Phage tail protein minibinder: edits at the interface

The target is a phage tail protein; the sequence shown may be one domain of it: MPGMNPNEIRVAGTGRILTAPLGTTVPADVSTAWAAAWKDLGYTSTDGIKFNKKDKIDPVDTWQSVSPARFVYSDRDLTVKFQLLQLNEDTLPFFFGGDAVTETAAGSKVYRYELDSEPKKDERMLGVEFADGDVIKYRFIIRRGQVTETEELQLTRTAAVRLGVTFTALAVDNDTPLATWLMNDPAFAGS
The starting binder is a 65-residue minibinder: DNLFPFNITITKRVKRKKPDGSIEEIEIEKTVSYENGKMTFADFMRLFLEADAEMDREVEEFMNQ

Here is the predicted structure of the unmutated complex.
Amino acid sequence: MPGMNPNEIRVAGTGRILTAPLGTTVPADVSTAWAAAWKDLGYTSTDGIKFNKKDKIDPVDTWQSVSPARFVYSDRDLTVKFQLLQLNEDTLPFFFGGDAVTETAAGSKVYRYELDSEPKKDERMLGVEFADGDVIKYRFIIRRGQVTETEELQLTRTAAVRLGVTFTALAVDNDTPLATWLMNDPAFAGS
Amino acid sequence: DNLFPFNITITKRVKRKKPDGSIEEIEIEKTVSYENGKMTFADFMRLFLEADAEMDREVEEFMNQ
Repeated sequence: MPGMNPNEIRVAGTGRILTAPLGTTVPADVSTAWAAAWKDLGYTSTDGIKFNKKDKIDPVDTWQSVSPARFVYSDRDLTVKFQLLQLNEDTLPFFFGGDAVTETAAGSKVYRYELDSEPKKDERMLGVEFADGDVIKYRFIIRRGQVTETEELQLTRTAAVRLGVTFTALAVDNDTPLATWLMNDPAFAGS
Repeated sequence: DNLFPFNITITKRVKRKKPDGSIEEIEIEKTVSYENGKMTFADFMRLFLEADAEMDREVEEFMNQ
């Protein structure tokens, strides 16, 4: 039985959100299978995905010039917000950060997640994949980032679990883009 | 049946040094939303790129005051 079930994870015309440890192989196109270390985070809310691209622009200080037109882009932040609707061994550590869920003893069928008293870095990769029909596909990849904000987790008898997160992209190095889009949509040909 | 909603917010926080040496700061923001049934995803991305470029021109005008 495959680890992914299209009926379990996908609504027609929707996508999926995946995460992986830093350094995991990224797909080079829209058709190559995600490497095994990429874990599908399951259903997301009907609110969809919200991107925020924030640029910081500062003046260039000069003591000789009366030309105020000089400025530089000094910083760029990219955040992605979404709500996960499943609570499992993949989403719980993603939401809270930290170590994996473990079984308390072999065969016990009792599973443990421990949130450390001290905050840790929990840097990961993020992938988003979606399609428009059967043929046109898109992938969006952040090679380094982490969850930086969470919404309150509410556990009620009447509502599905919602794991609301803000995932913030972090620069890897000067030669690596902050994020990458991949697509096979002919609308992007010749532009 | 449709792509899930996509929203892209572009925020540009911009500082300018005025002729008297003081700092003026503004923050401009635009949101581009994917509207189901009214556009393709490629059109949505085009609108995003156009908005971003327009905001860069607004930044340039602010900086050149």
No laboratory affinity measurement supports anything on this page: the structures and the binding outcomes are both computed predictions.

The first mutant carries A42F. Given A42F, the model would expect binding that is essentially unaltered, so the working design stays as it is. Position 42 is on the binder's helix, where Ala42 rests against the target's Phe188. Phe42 keeps that contact and reaches the target's Ala187 as well. The larger aromatic ring suits this greasy patch, but the extra contact doesn't translate into a predicted gain by itself.

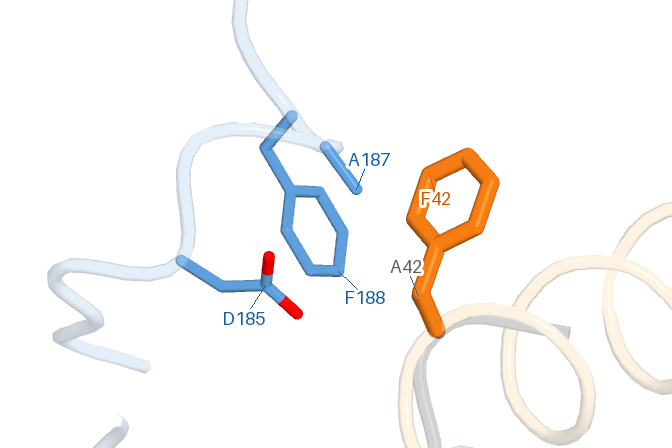
Close-up of A42F, with the old side chain in gray, the new one in orange and the target's Asp185, Ala187 and Phe188 in blue. Only one of the repeated predictions is pictured each time, with dashes for its possible hydrogen bonds; a bond that most other predictions lack is treated as absent in the text.

The next mutant carries T11A, in the binder's first strand. Following T11A, the complex with the target is predicted to be about equally stable, and the edit is not carried forward. Thr11 pairs through its backbone with the target's Lys53 and Asp55, and its side chain lies against Lys54. Ala11 does all of this too. The likely reason for the tie is that the main interactions here are made by the backbone, which the edit leaves alone. Small changes elsewhere go both ways: Arg13 gains a salt bridge with the target's Asp58, while Met63 loses its contact with Pro59.

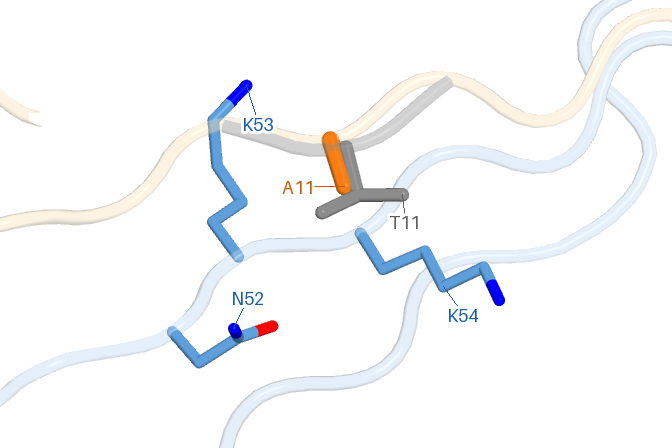
Close-up of T11A with the target's Asn52, Lys53 and Lys54.

R13K is an edit two residues further along the same strand. According to the prediction, the R13K variant binds the target about as well as the working design, which is therefore kept. Arg13 pairs through its backbone with the target's Asp55 and Ile57, and its positive charge sits close to Lys56, which is also positive. Lys13 keeps the backbone pairing and is no longer listed close to Lys56. Even so, one positive side chain has replaced another on a lysine-rich stretch of target, which probably explains why so little changes.

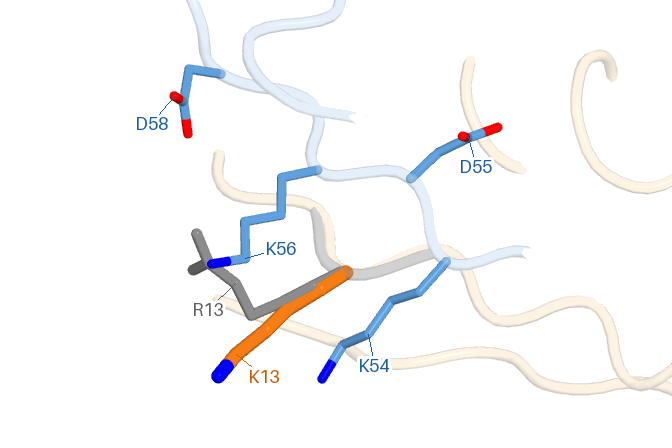
Close-up of R13K with the target's Lys54, Asp55, Lys56 and Asp58.

The following mutant joins two edits in the first strand, T9S/K12L. The pair is predicted to weaken binding to the target, and neither edit is kept. In the working design, Thr9 pairs through its backbone with the target's Phe51 and Lys53 and touches Asn52. Lys12 forms a salt bridge with Asp55 and lies along Ile57, despite having the positive Lys53 nearby. In the mutant the binder settles into a shifted pose, and neither Ser9 nor Leu12 holds a steady contact with the target. Leucine can't replace lysine's charge opposite Asp55, which may contribute, but the two edits came together and can't be separated.

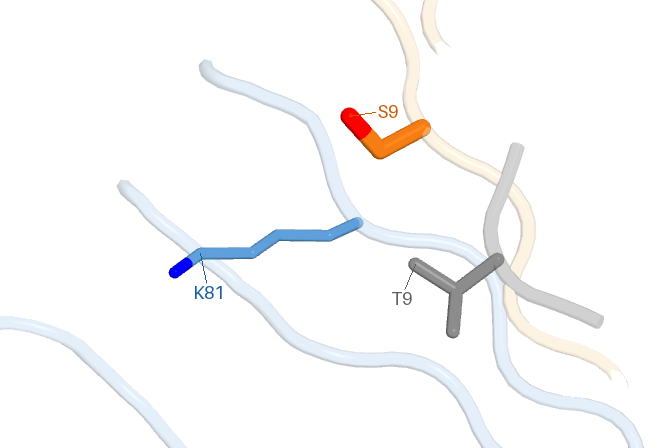
Close-up of T9S, with the old binder laid onto the new pose, and the target's Lys81.

D1S/A42F brings back the earlier helix edit along with a change at the binder's first residue. In silico, the D1S/A42F variant's predicted affinity improved over the working design, so both edits are carried forward. Phe42 again covers the target's Ala187 and Phe188, as it did when tried alone. Asp1, in the loop that leads into the first strand, only grazes the target's Gly13, and Ser1 makes no steady contact. A42F alone was predicted to be neutral, so the gain appears only with the pair. D1S was not tested alone, and the contacts don't show how it would help.

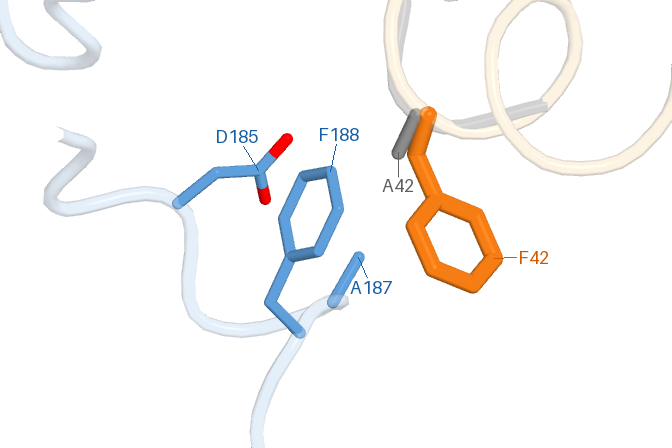
Close-up of A42F, tried together with D1S, with the target's Asp185, Ala187 and Phe188.

Next comes D52I, on the binder's helix. Given D52I, the model would expect binding that is greatly diminished, and the edit is dropped. Asp52 forms a salt bridge with the target's Lys53, although the negative Asp55 is also close by. For the mutant, the model can't settle on a binding mode it trusts, so there are no new contacts to read. Isoleucine has no charge to offer Lys53, and losing that attraction is a plausible part of the large predicted drop.

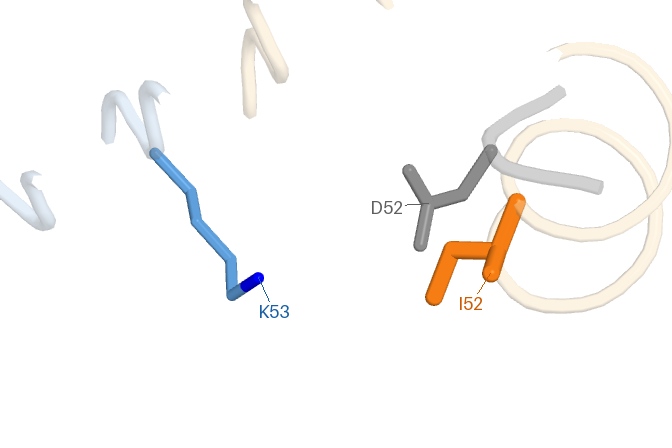
Close-up of D52I with the target's Lys53.

K12M/N36D pairs a strand edit with one in a loop. Following K12M/N36D, the complex with the target is predicted to be far less stable, and the working design is unchanged. Lys12 still has its salt bridge with the target's Asp55 and its contact with Ile57, while Asn36 has no steady contact with the target. Again the mutant yields no reliable pose. Methionine has about the length of lysine but none of its charge, so the loss of the attraction to Asp55 is a reasonable suspect. The part played by N36D is unknown.

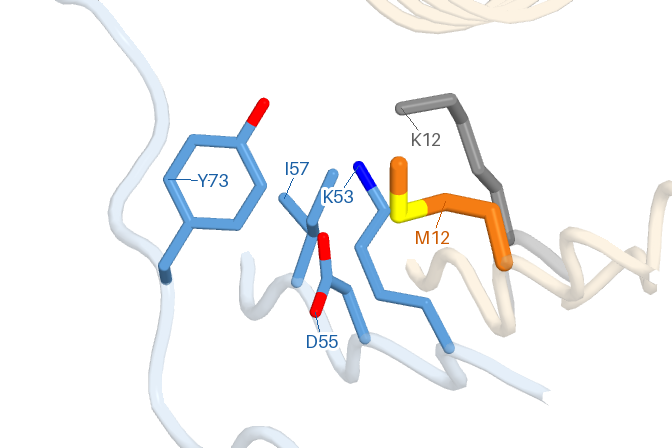
Close-up of K12M with the target's Lys53, Asp55, Ile57 and Tyr73.

K15A/G37A is another strand and loop pair. According to the prediction, the K15A/G37A variant binds the target worse than the working design, so neither edit is kept. Lys15 pairs through its backbone with the target's Ile57, and Ala15 keeps that pairing. Position 37 has no steady contact before or after. What disappears is a salt bridge elsewhere, between the binder's Glu27 and the target's Lys54. That lost attraction between opposite charges may account for some of the decline, though the contacts don't show which edit causes it.

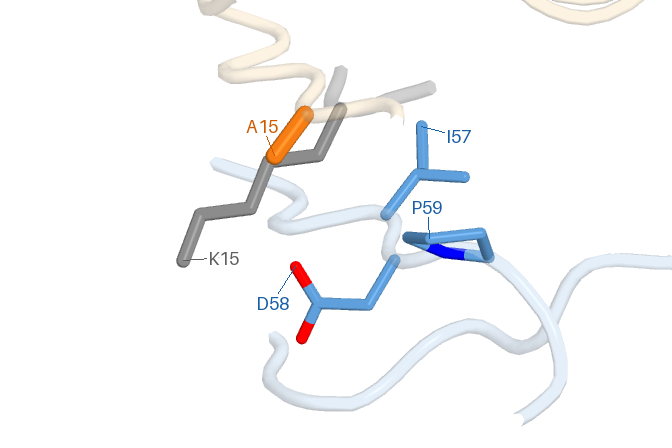
Close-up of K15A with the target's Ile57, Asp58 and Pro59.

K12Y/R16M returns to position 12 and adds an edit at another strand residue. The pair is predicted to weaken binding to the target severely, and it is not carried forward. The lysine being replaced bridges to the target's Asp55 and lies on Ile57; Arg16 only brushes Pro59. No trustworthy pose comes out for the mutant. Tyrosine is large and can still form hydrogen bonds, but it lacks the positive charge that faces Asp55. Both edits remove a positive charge, and their effects can't be told apart.

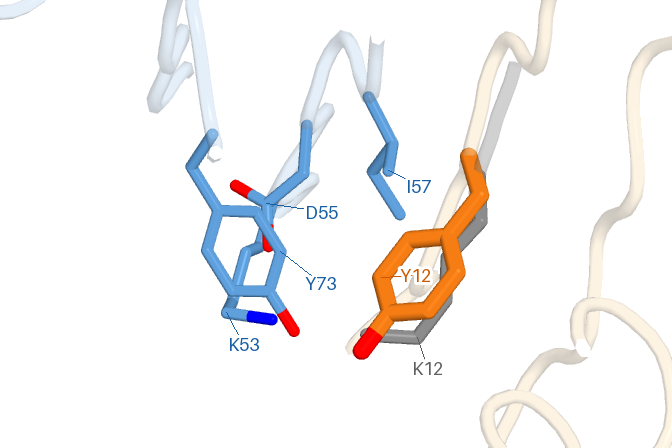
Close-up of K12Y with the target's Lys53, Asp55, Ile57 and Tyr73.

M63D lies near the end of the binder's helix. In silico, the M63D variant's predicted affinity declined relative to the working design, and Met63 stays. Met63 lies against the target's Pro59 and Phe71, an apolar pair. Asp63 still touches Phe71 but loses Pro59. The likely reason is a mismatch of character: a charged side chain gains little from greasy neighbors that suit methionine well.

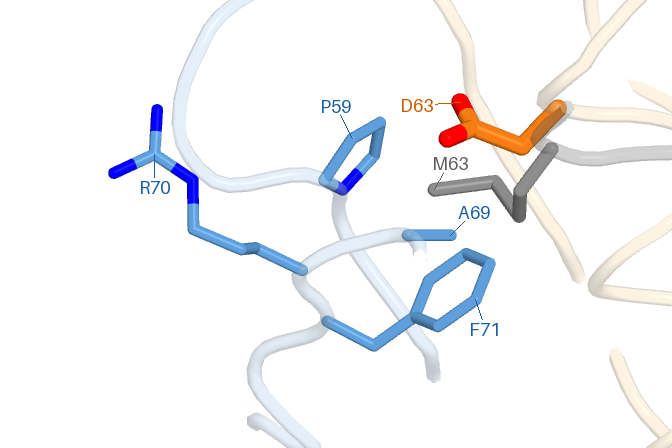
Close-up of M63D with the target's Pro59, Ala69, Arg70 and Phe71.

R13Q revisits the strand position where lysine was tried earlier. Given R13Q, the model would expect binding that is improved, and the edit joins the working design. Arg13 sits with its positive charge near the target's Lys54 while its backbone pairs with Asp55 and Ile57. Gln13 keeps both backbone pairings and lies against Lys54 without a charge. Relief from the repulsion between like charges is the probable reason. It also fits the earlier lysine result, where the positive charge remained and the prediction hardly moved.

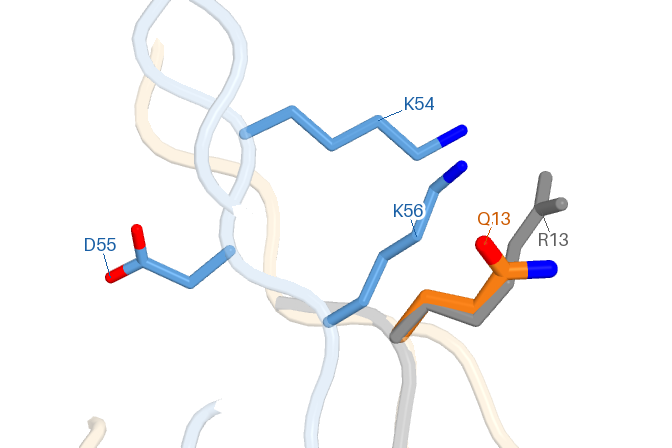
Close-up of R13Q with the target's Lys54, Asp55 and Lys56.

K12L/Q13M changes two neighbors in the strand. Following K12L/Q13M, the complex with the target is predicted to be far less stable, and both edits are dropped. Lys12 provides the salt bridge with the target's Asp55, and Gln13 lies on Lys54. The model has no dependable pose for the mutant. Two apolar side chains now replace a charged one and a polar one on a stretch of target rich in lysine and aspartate, which is a likely source of trouble. How much each edit contributes stays open.

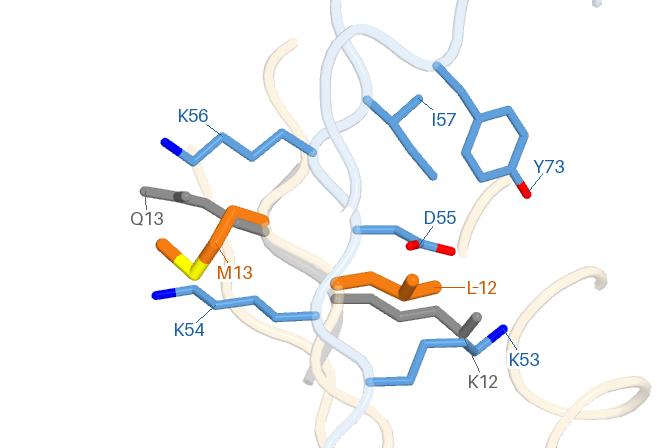
Close-up of Q13M and K12L with the target's Lys53, Lys54, Asp55, Lys56, Ile57 and Tyr73.

I8L is a conservative swap in the first strand. According to the prediction, the I8L variant binds the target no differently from the working design, to within a small margin, and Ile8 is retained. Ile8 lies on the target's Phe51, and so does Leu8. The loop before it rearranges: Ser1 and Asn2 pick up contacts around the target's Gly15, Tyr43 and Thr44, while Phe4 lets go of Gly15 and Ile49, and Pro5 of Gly48. These gains and losses may roughly cancel out.

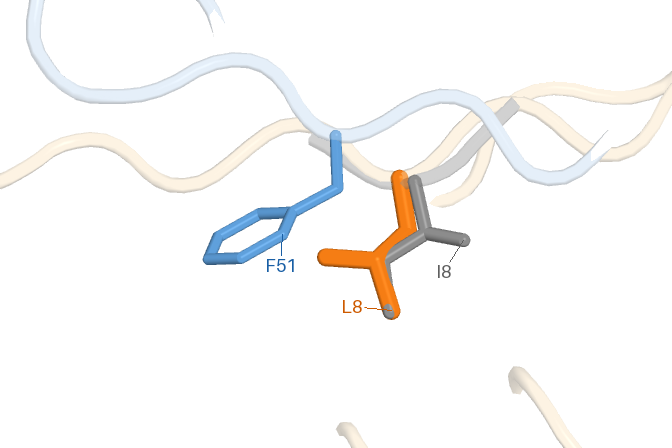
Close-up of I8L with the target's Phe51.

F6V/F42L trims two aromatic residues, one in the strand and one on the helix. The pair is predicted to weaken binding to the target, so both phenylalanines stay. Phe6 touches the target's Ile49, Phe51 and Phe130; the smaller Val6 no longer reaches Phe130. Leu42 keeps Ala187 and Phe188 and also touches Asp185. The visible loss is therefore at position 6, where reduced size is a sensible explanation, but the pairing leaves the share of F42L unresolved.

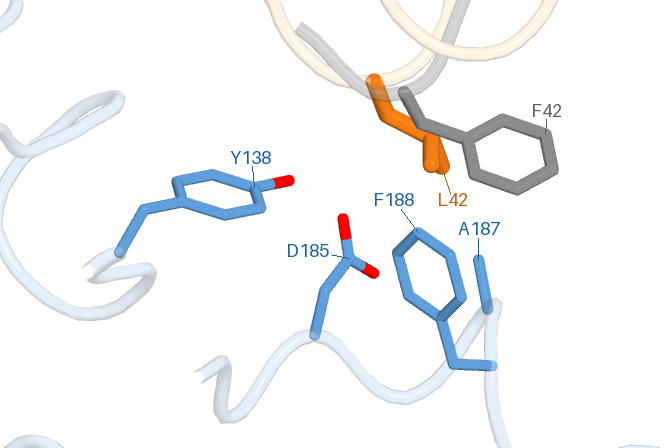
Close-up of F42L with the target's Tyr138, Asp185, Ala187 and Phe188.

D56E lengthens an acidic side chain on the helix. In silico, the D56E variant's predicted affinity was about on par with the working design, and Asp56 is kept. Asp56 has a hydrogen bond to the target's Tyr73, while Glu56 merely grazes that residue. Losing the bond costs little in the prediction, perhaps because the acidic character is preserved. Elsewhere, Asn36 gains a contact with the target's Ala12, and Asn64 loses one with Pro68.

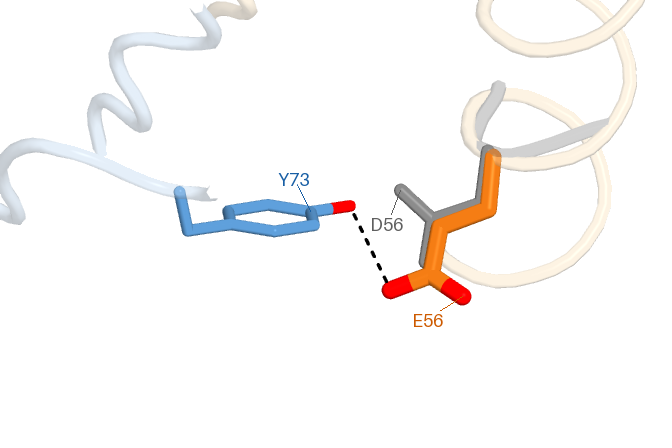
Close-up of D56E with the target's Tyr73.

I8V/N36E combines a strand edit with a loop edit. Given I8V/N36E, the model would expect binding that is improved, and both edits enter the working design. Val8 lies on the target's Phe51 just as Ile8 did, and position 36 has no steady contact with either residue. The one new contact is made elsewhere, by the binder's Phe41 with the target's Asp132. That is too little to explain the gain, and neither edit can be given the credit.

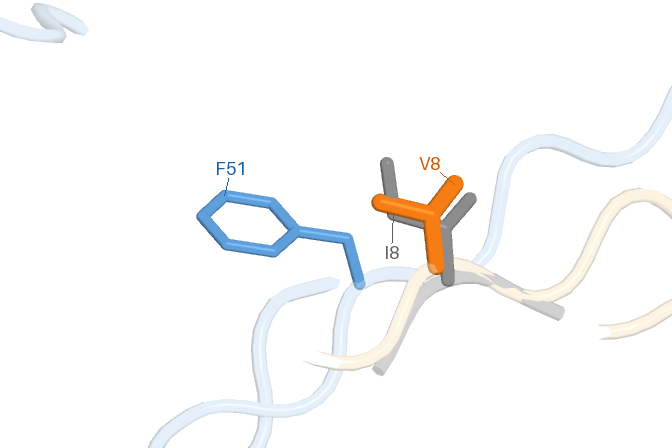
Close-up of I8V with the target's Phe51.

I10N puts a polar residue in the middle of the first strand. Following I10N, the complex with the target is predicted to be more stable, and the edit is carried forward. Ile10 barely reaches the target's Lys53, whereas Asn10 forms a hydrogen bond with it. A polar side chain is a better match for a charged lysine than an apolar one, which probably helps. The surroundings adjust too: Lys12 exchanges its salt bridge with Asp55 for a hydrogen bond to Tyr73, Val59 touches Phe71, and the binder's Asp52 no longer sits close to the like-charged Asp55.

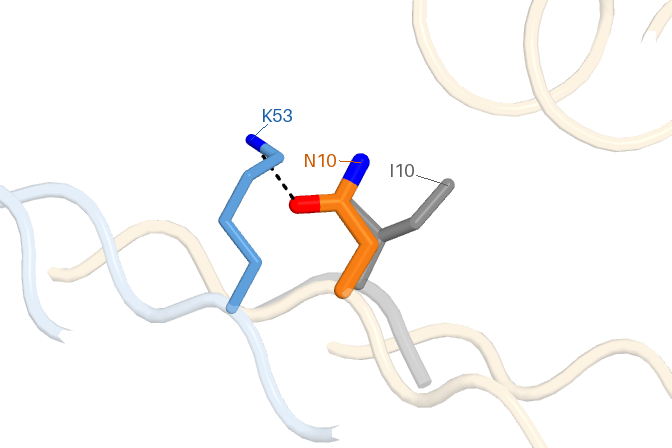
Close-up of I10N with the target's Lys53.

S1D/F42A restores the original residues at two positions changed earlier. According to the prediction, the S1D/F42A variant binds the target far worse than the working design, which keeps Ser1 and Phe42. Ser1 only skims the target's Val11, Tyr43 and Thr44, and Asp1 has no steady contact. Ala42 still touches Phe188 but gives up Ala187, as expected from its smaller size. Pro5 also loses the target's Asp47, and Phe41 loses Asp132. The lost apolar cover probably matters, but the two edits can't be separated here either.

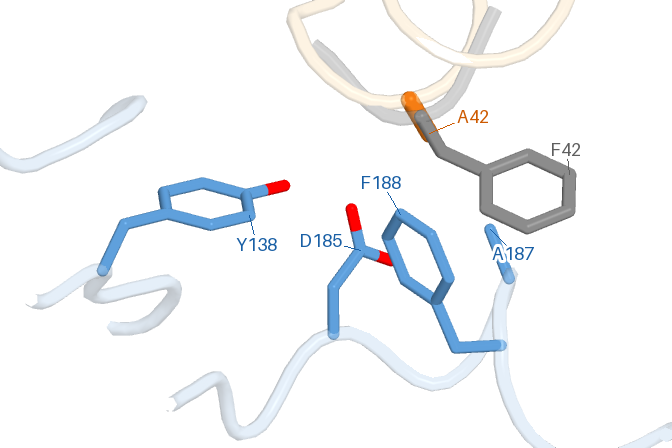
Close-up of F42A with the target's Tyr138, Asp185, Ala187 and Phe188.

The best design of the run is the one with D1S, I8V, I10N, R13Q, N36E and A42F, predicted to bind far better than the start: SNLFPFNVTNTKQVKRKKPDGSIEEIEIEKTVSYEEGKMTFFDFMRLFLEADAEMDREVEEFMNQ

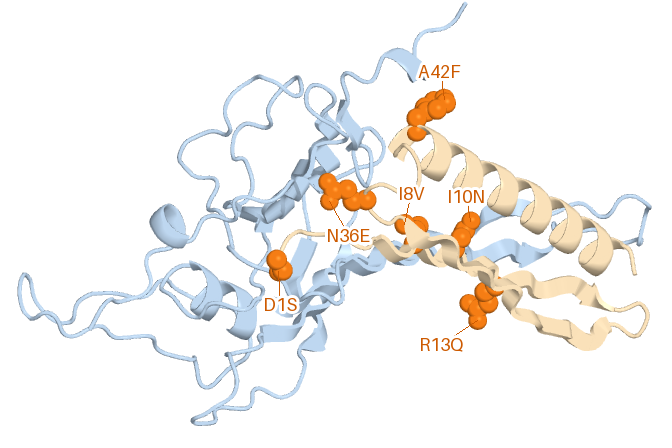
The whole final complex, with the target in pale blue, the binder in pale orange and the side chains that differ from the start as orange spheres.

What does this target want from a binder? The predictions favor a first strand that pairs, backbone to backbone, with the target's stretch from Ile49 to Ile57. Where the backbone does most of the work, as at position 11, the side chain can change at little predicted cost. Position 8 needs an apolar residue against Phe51, and isoleucine, leucine and valine all keep that contact.

Side chains facing the lysines and aspartates of that stretch need more care. Position 10 favors a polar asparagine beside Lys53. Position 13 favors neutral, polar glutamine over arginine, and lysine did no better than arginine in its own trial. Position 12 is best left as lysine: leucine, methionine and tyrosine all came with predicted losses, though always alongside a second edit. In the final model this lysine bonds to Tyr73 and lies on Ile57. On the helix, Asp52 is also best kept, since isoleucine was predicted to be far worse, even though its bridge to Lys53 is not among the final contacts.

The rest of the interface calls for apolar bulk. Leu3, Phe4 and Phe6 cover the area around Ile49 and Phe130, Phe41 and Phe42 meet Trp181, Ala187 and Phe188, and Val59 and Met63 lie along Ile57, Pro59 and Phe71. The predictions advise against placing a charge at position 63. They also lean against shrinking the aromatics at positions 6 and 42, with less certainty because those losses came from paired edits. The benefits seen with Ser1, Val8 and Glu36 are also tied to pairs, so they are best read as parts of a combination that works in the model and not as rules of their own.